# Fitting a nanobody to an EthD domain-containing protein

The site on this EthD domain-containing protein from Actinomycetes posed a mixed chemical problem. Its helices and strands presented leucine, valine and methionine side chains, which favor burial away from water. Beside them lay charged residues and polar backbone groups, which are costly to bury unless a binder replaces the hydrogen bonds that water supplies. A nanobody had to meet both kinds of surface with its three binding loops, CDR1, CDR2 and CDR3.

Target sequence: MTNAIMVVKTNPVGGREDEFNAWYSGQHVPEILRVPGFVGARRYVALDQPVDDGGDAGFRYVAIYEIEGPVPDALAALGAAGIEPSPAMDERTSVAVYTTFPPKP

Starting nanobody sequence: QVQLVESGGGLVRPGGSLRLSCAASGSSRPIFQMGWYRQAPGKQRELVARIILDVSTDYADSVKGRFTISRDNAKNAVYLQMNSLKPEDTAVYYCNAQLFFNPKPEYWGQGTQVTVSS

All structures and binding effects described here were inferred by computation, not observed in experiments. Residues are numbered sequentially along each chain, without an antibody numbering scheme.

In the starting model, the nanobody's CDR1 used Ser28 and Arg29 to hydrogen-bond with target Glu91, while Pro30 lay against a target strand and Phe32 against a helix. Ile52, Val55 and Ser56 of CDR2 lined that same helix. In CDR3, Phe100 and Phe101 met largely hydrophobic surface, and Pro103 touched target Gly82. Each step applied its mutations to the best design so far.

## Step 1: Arginine 29 to tryptophan, valine 55 to methionine, serine 56 to leucine

This variant ranked far lower than the starting design and was dropped. Binder Arg29 had hydrogen-bonded to the backbone of target Glu91, while Val55 and Ser56 had touched target Leu75 and Pro72, respectively. The bulkier replacements may have crowded the interface, but the variant could not be placed reliably on the target, so the cause remained unknown.

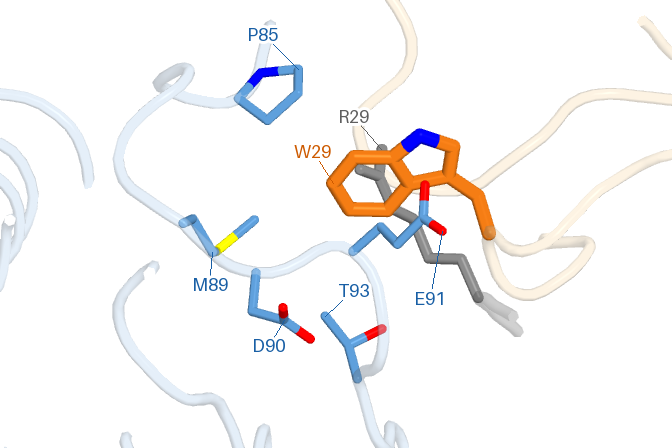
Arginine 29 to tryptophan near target Met89, Asp90 and Glu91, with the old side chain in gray, the new one in orange and target residues in blue. In every panel, a dashed line is a polar contact in that particular model; a bond that most other predictions lack is treated as absent in the text.

## Step 2: Serine 28 to arginine, proline 30 to alanine

The modelled interface improved, and both CDR1 mutations were carried forward. Binder Arg28 gave up serine's hydrogen bond to target Glu91, but lay along Glu91 and Arg92 and paired its backbone with that of Thr93. Binder Ala30 made a backbone hydrogen bond to target Thr93 and touched Val95. Elsewhere, Phe32 gained target Leu75 and Phe100 lost target Met6.

Proline has no backbone NH to donate, so replacing it may have helped the loop pair with the target strand, outweighing any repulsion between the neighboring arginines. Neither mutation was tested alone.

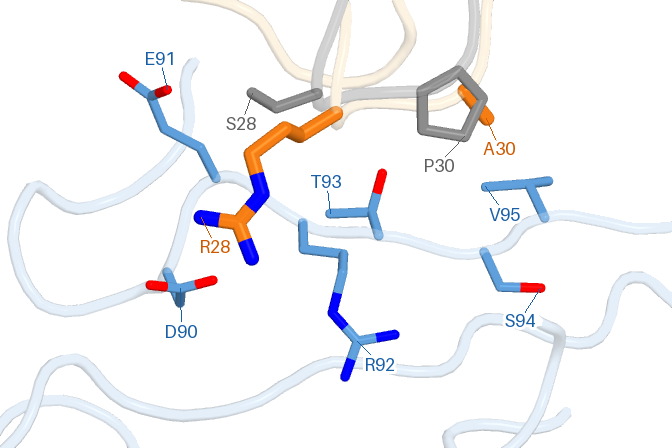
Serine 28 to arginine and proline 30 to alanine beside the target stretch from Asp90 to Val95.

## Step 3: Isoleucine 52 to leucine, leucine 53 to phenylalanine, phenylalanine 101 to tyrosine

Predicted affinity decreased, so the step 2 design stayed. In CDR2, Leu52 only grazed target Ala76, where isoleucine had fitted against Leu75 and Ala76, and Phe53 traded target Val97 for Leu75 and Val95. In CDR3, Tyr101 hydrogen-bonded to target His28 and reached Pro85 and Met89, but left Ile32, Leu78 and Ile83. The new contacts apparently did not repay the disturbance across both loops.

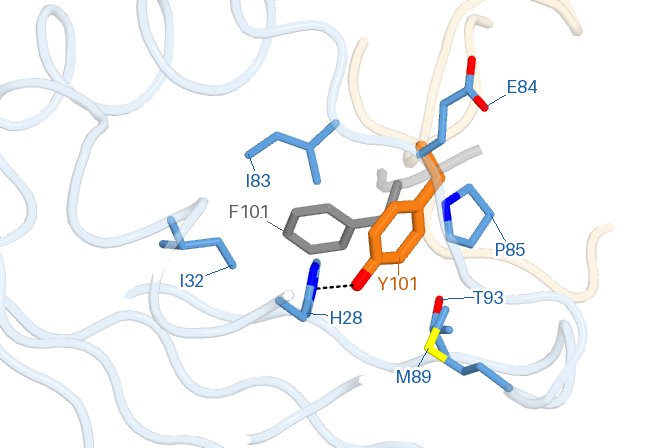
Phenylalanine 101 to tyrosine among target His28, Ile32, Ile83, Pro85 and Met89.

## Step 4: Arginine 29 to phenylalanine, alanine 30 to isoleucine

This pair underperformed the best design so far in silico and was not kept. Binder Arg29 had rested on target Pro85 and Glu91, whereas Phe29 merely brushed Glu91 and Arg92. Binder Ile30 touched target Ser94 and Val95, but the backbone hydrogen bonds from positions 28 and 30 to target Thr93 disappeared. Hydrophobic bulk was probably a poor substitute for that pairing.

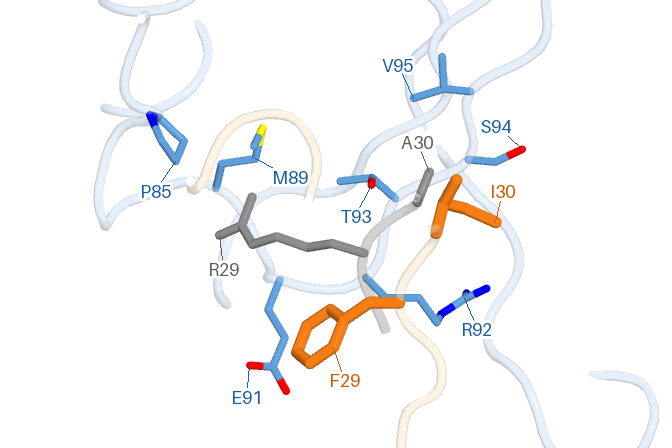
Arginine 29 to phenylalanine and alanine 30 to isoleucine near target Pro85 and Glu91 through Val95.

## Step 5: Arginine 29 to tyrosine, phenylalanine 101 to serine

The modelled interaction got weaker, and both mutations were discarded. The nanobody shifted on the target, with Tyr29 meeting target Gly55 and Phe59 and hydrogen-bonding to Arg92. The small binder Ser101 touched only target Pro85, leaving the surface that phenylalanine had covered. Although Ser56 gained a hydrogen bond to the backbone of target Pro72, CDR1 again lost its bonds to target Thr93, a plausible part of the cost.

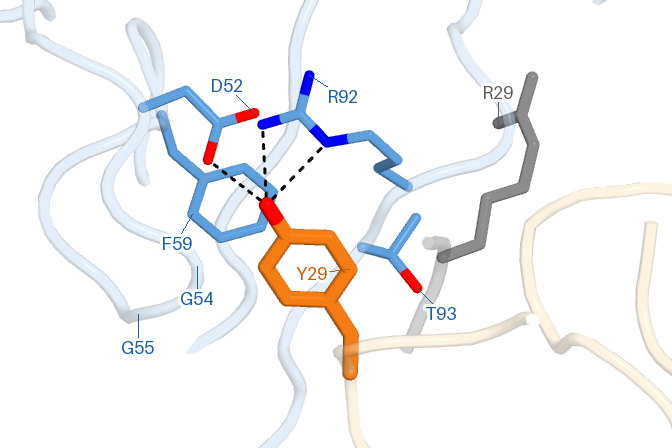
Arginine 29 to tyrosine near target Gly55, Phe59 and Arg92, with the old binder laid onto the new pose.

## Step 6: Phenylalanine 100 to leucine, asparagine 102 to aspartate

Predicted affinity was essentially unchanged, and the step 2 design remained in place. Binder Leu100 touched target Leu78 instead of Val95, while Asp102, like the asparagine before it, hardly reached the target. Target Leu78 also exchanged binder Phe101 for Phe32 as a partner. These CDR3 mutations seemed to redistribute hydrophobic contact without a net gain.

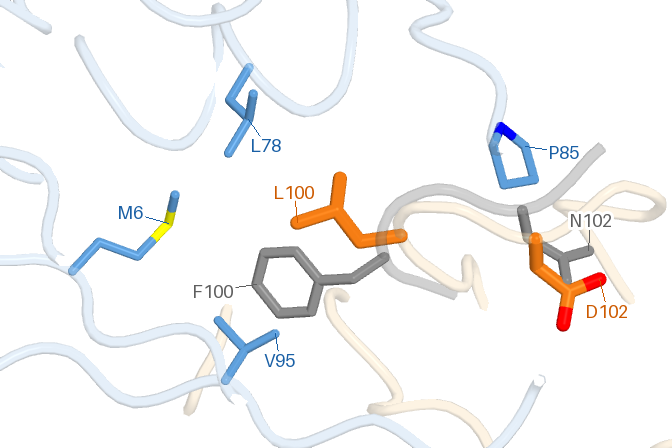
Phenylalanine 100 to leucine and asparagine 102 to aspartate with target Met6, Leu78, Pro85 and Val95.

## Step 7: Arginine 28 to phenylalanine, arginine 29 to proline, asparagine 102 to arginine

The combination ranked lower and was set aside. The CDR1 arginines had contacted target Pro85, Glu91, Arg92 and Thr93, but no trustworthy arrangement emerged for their replacements. Proline could have constrained the loop next to its backbone pairing, though there were no dependable contacts to support that idea.

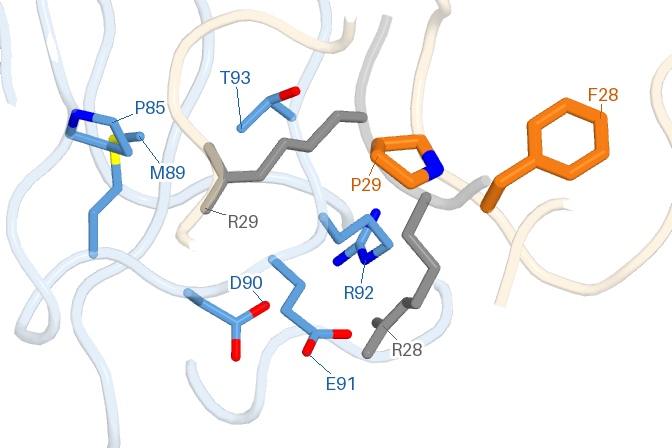
Arginine 28 to phenylalanine and arginine 29 to proline near target Pro85, Glu91, Arg92 and Thr93.

## Step 8: Arginine 28 to leucine, serine 56 to asparagine, phenylalanine 101 to aspartate

Here the modelled interface deteriorated sharply, and nothing was retained. Binder Arg28 had lain along target Glu91 and Arg92, Ser56 against target Pro72, and Phe101 among mostly nonpolar side chains. Burying a charged aspartate in phenylalanine's place would probably be expensive, but the new complex was too uncertain to assign blame.

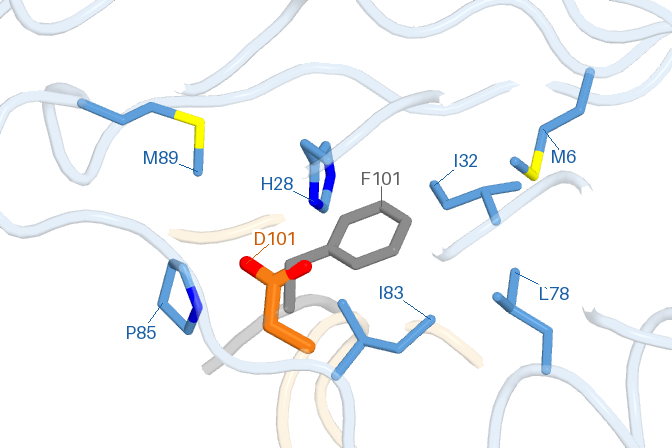
Phenylalanine 101 to aspartate amid target His28, Ile32, Leu78 and Ile83.

## Step 9: Arginine 29 to lysine, phenylalanine 32 to methionine

With these CDR1 mutations, predicted affinity decreased, leaving the step 2 design ahead. Binder Lys29 formed a salt bridge with target Glu91 but lost Pro85. Binder Met32 kept target Gly79 but lost Leu75, which Leu53 of CDR2 picked up. A salt bridge competes with hydration, and this one may have been worth less than the packing of the larger, flatter side chains.

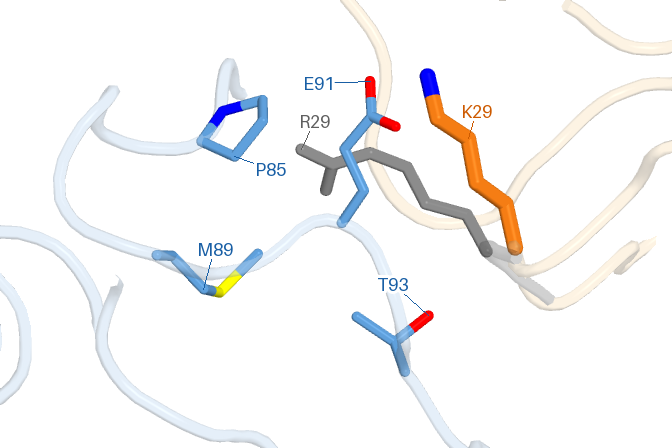
Arginine 29 to lysine beside target Pro85, Met89, Glu91 and Thr93.

## Step 10: Phenylalanine 101 to proline, asparagine 102 to aspartate, proline 103 to leucine

This variant outperformed the step 2 design in silico by a wide margin and became the best design so far. Binder Pro101 left phenylalanine's partners, target His28, Ile32, Leu78 and Ile83, and settled against Pro85 and Met89. Where Pro103 had touched target Pro85, Leu103 reached Leu78 and hydrogen-bonded backbone to backbone with Ile83. Binder Asp102 rested on target Pro85, close to the like charge of Glu84.

CDR1 adjusted too. Arg28 gained a salt bridge with target Asp52, Ala30 traded target Val95 for Ser94, Phe32 gained target Leu78, and Arg29 lost target Pro85. Moving the proline plausibly reshaped CDR3 so that backbone and side chains could engage together. The credit belonged to the set, although aspartate had brought no evident gain in step 6.

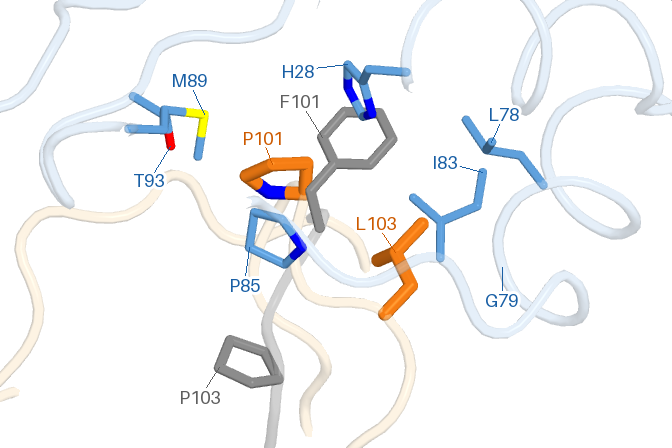
Phenylalanine 101 to proline and proline 103 to leucine with target Leu78, Ile83, Pro85 and Met89.

## Step 11: Arginine 29 to isoleucine, aspartate 102 to glutamate

The modelled interaction became much weaker, and the step 10 design was kept. Binder Arg29 had lain against target Glu91 with their backbones hydrogen-bonded, and Asp102 had sat near target Glu84. Branched isoleucine might have disturbed that pairing, or the longer glutamate increased repulsion, but without a credible model of the complex both ideas stayed speculative.

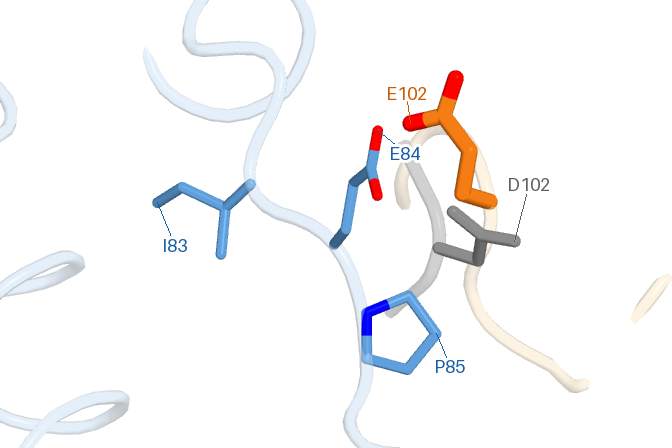
Aspartate 102 to glutamate next to target Ile83, Glu84 and Pro85.

## Step 12: Serine 56 to alanine, phenylalanine 100 to tyrosine, glutamate 106 to glutamine

The result ranked about level with the best design so far and was not adopted. Binder Ala56 touched target Pro72 as serine had. Binder Tyr100 preserved phenylalanine's contacts with target Met6, Val8 and Val95 and its backbone hydrogen bond to Thr93. Position 106 in CDR3 made no lasting contact in either form. The hydroxyl removed at position 56 and the one added at 100 appeared to matter little.

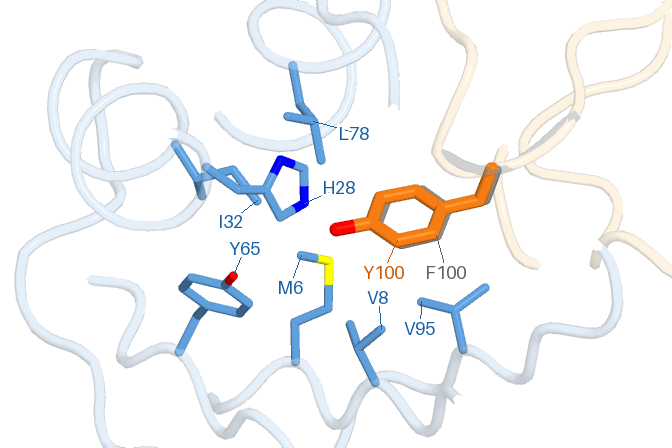
Phenylalanine 100 to tyrosine among target Met6, Val8, Tyr65 and Val95.

## Step 13: Glutamine 33 to isoleucine, valine 55 to isoleucine

The modelled interface deteriorated, so neither mutation went forward. In CDR1, Ile33 touched target Gly79, where glutamine had lacked a stable partner. In CDR2, Ile55 added target Pro72 and Val97 to Leu75. However, target Gly79 lost its contact with binder Phe32 and its backbone hydrogen bond from binder Gln98, and binder Leu53 came away from Leu75. Despite new hydrogen bonds from Arg29 to the target backbone, the isoleucines seemed to displace more useful contacts than they created.

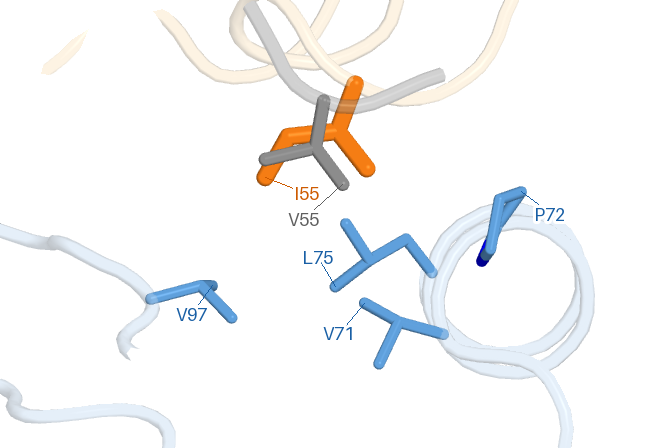
Valine 55 to isoleucine beside target Val71, Pro72, Leu75 and Val97.

## Step 14: Serine 56 to alanine, phenylalanine 100 to tyrosine

Predicted affinity held roughly steady, and the step 10 design stayed. Binder Ala56 again kept target Pro72, and Tyr100 kept target Met6, Val8, Thr93 and Val95. Binder Ala30 regained target Val95, and Asp102 no longer sat close to target Glu84, without evident benefit. Comparison with step 12 suggested that the charge at position 106 had also counted for little.

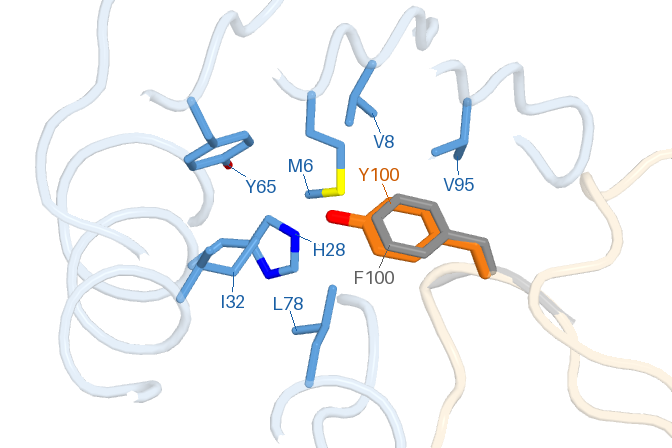
Phenylalanine 100 to tyrosine with target Met6, Val8, His28, Leu78 and Val95.

## Step 15: Arginine 28 to asparagine, arginine 29 to lysine, valine 55 to phenylalanine

These mutations underperformed heavily in silico and were rejected. Binder Asn28 and Lys29 preserved the backbone hydrogen bonds to target Thr93 and Glu91, but the salt bridge to target Asp52 vanished. Binder Phe55 spread from target Leu75 onto Val71 and Val97, while Pro101 lost target Pro85. Backbone pairing alone was apparently insufficient, and either the missing salt bridge or the added CDR2 bulk could have contributed.

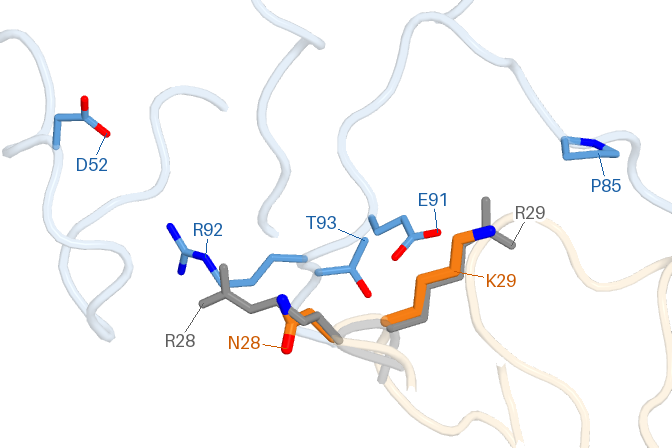
Arginine 28 to asparagine and arginine 29 to lysine near target Asp52, Glu91, Arg92 and Thr93.

## Step 16: Arginine 28 to threonine, arginine 29 to phenylalanine, alanine 30 to serine

Predicted affinity decreased steeply, and the variant was dropped. The replaced CDR1 residues had supplied the salt bridge to target Asp52 and backbone hydrogen bonds to target Glu91 and Thr93. Uncharged threonine could not reproduce that bridge, but the nanobody's position was too poorly defined to show what else had changed.

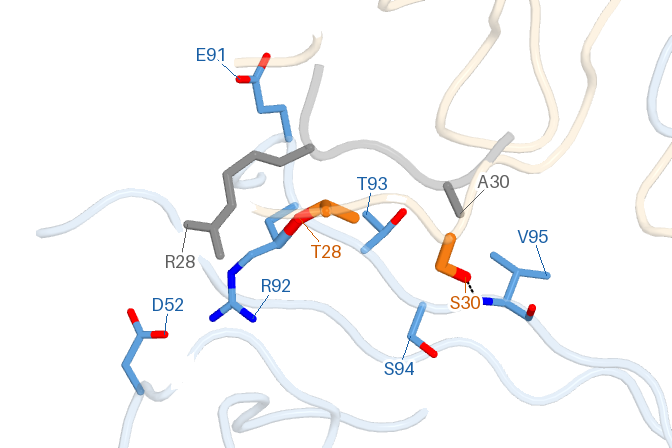
Arginine 28 to threonine and alanine 30 to serine near target Asp52 and Glu91 through Val95.

## The resulting design and what this target wants

The step 10 design was the best overall and ranked far higher than the start. It carried serine 28 to arginine, proline 30 to alanine, phenylalanine 101 to proline, asparagine 102 to aspartate and proline 103 to leucine.

Final nanobody sequence: QVQLVESGGGLVRPGGSLRLSCAASGSRRAIFQMGWYRQAPGKQRELVARIILDVSTDYADSVKGRFTISRDNAKNAVYLQMNSLKPEDTAVYYCNAQLFPDLKPEYWGQGTQVTVSS

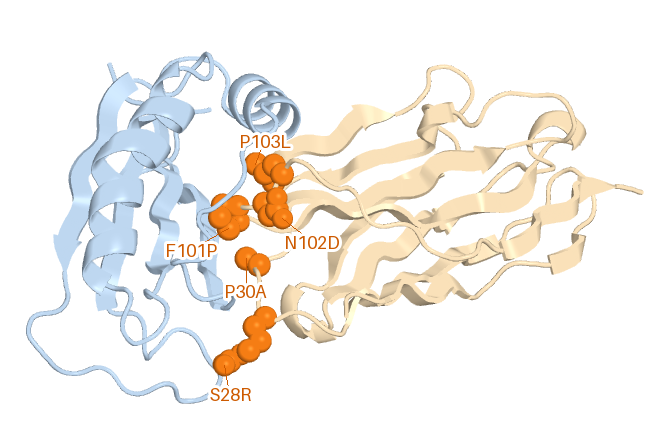
The whole final complex, with the target in pale blue, the binder in pale orange and side chains that differ from the start as orange spheres.

In CDR1, the predictions favored backbone pairing with target Glu91 and Thr93, an arginine at position 28 that could reach target Asp52, and a small alanine at 30. Every variant that replaced binder Arg29 ranked lower, even with lysine, although each also carried other mutations.

Along the target helix around Leu75 and Leu78, the predictions favored the binder's existing nonpolar Phe32, Ile52, Leu53 and Val55, with a small residue at 56 and Gln98 hydrogen-bonding to target Gly79. In CDR3, they supported phenylalanine or tyrosine at 100 against target Met6, Val8 and Val95. They also favored Pro101, Asp102 and Leu103 as a unit, covering target Leu78, Pro85 and Met89 and pairing with the backbone of target Ile83.

The combinations to avoid, by these predictions, were those that removed the CDR1 arginines, broke the backbone bonds to target Thr93, or enlarged binder position 55. Extra hydrophobic contact or a new polar bond often failed to improve the modelled interface when existing contacts were lost in exchange.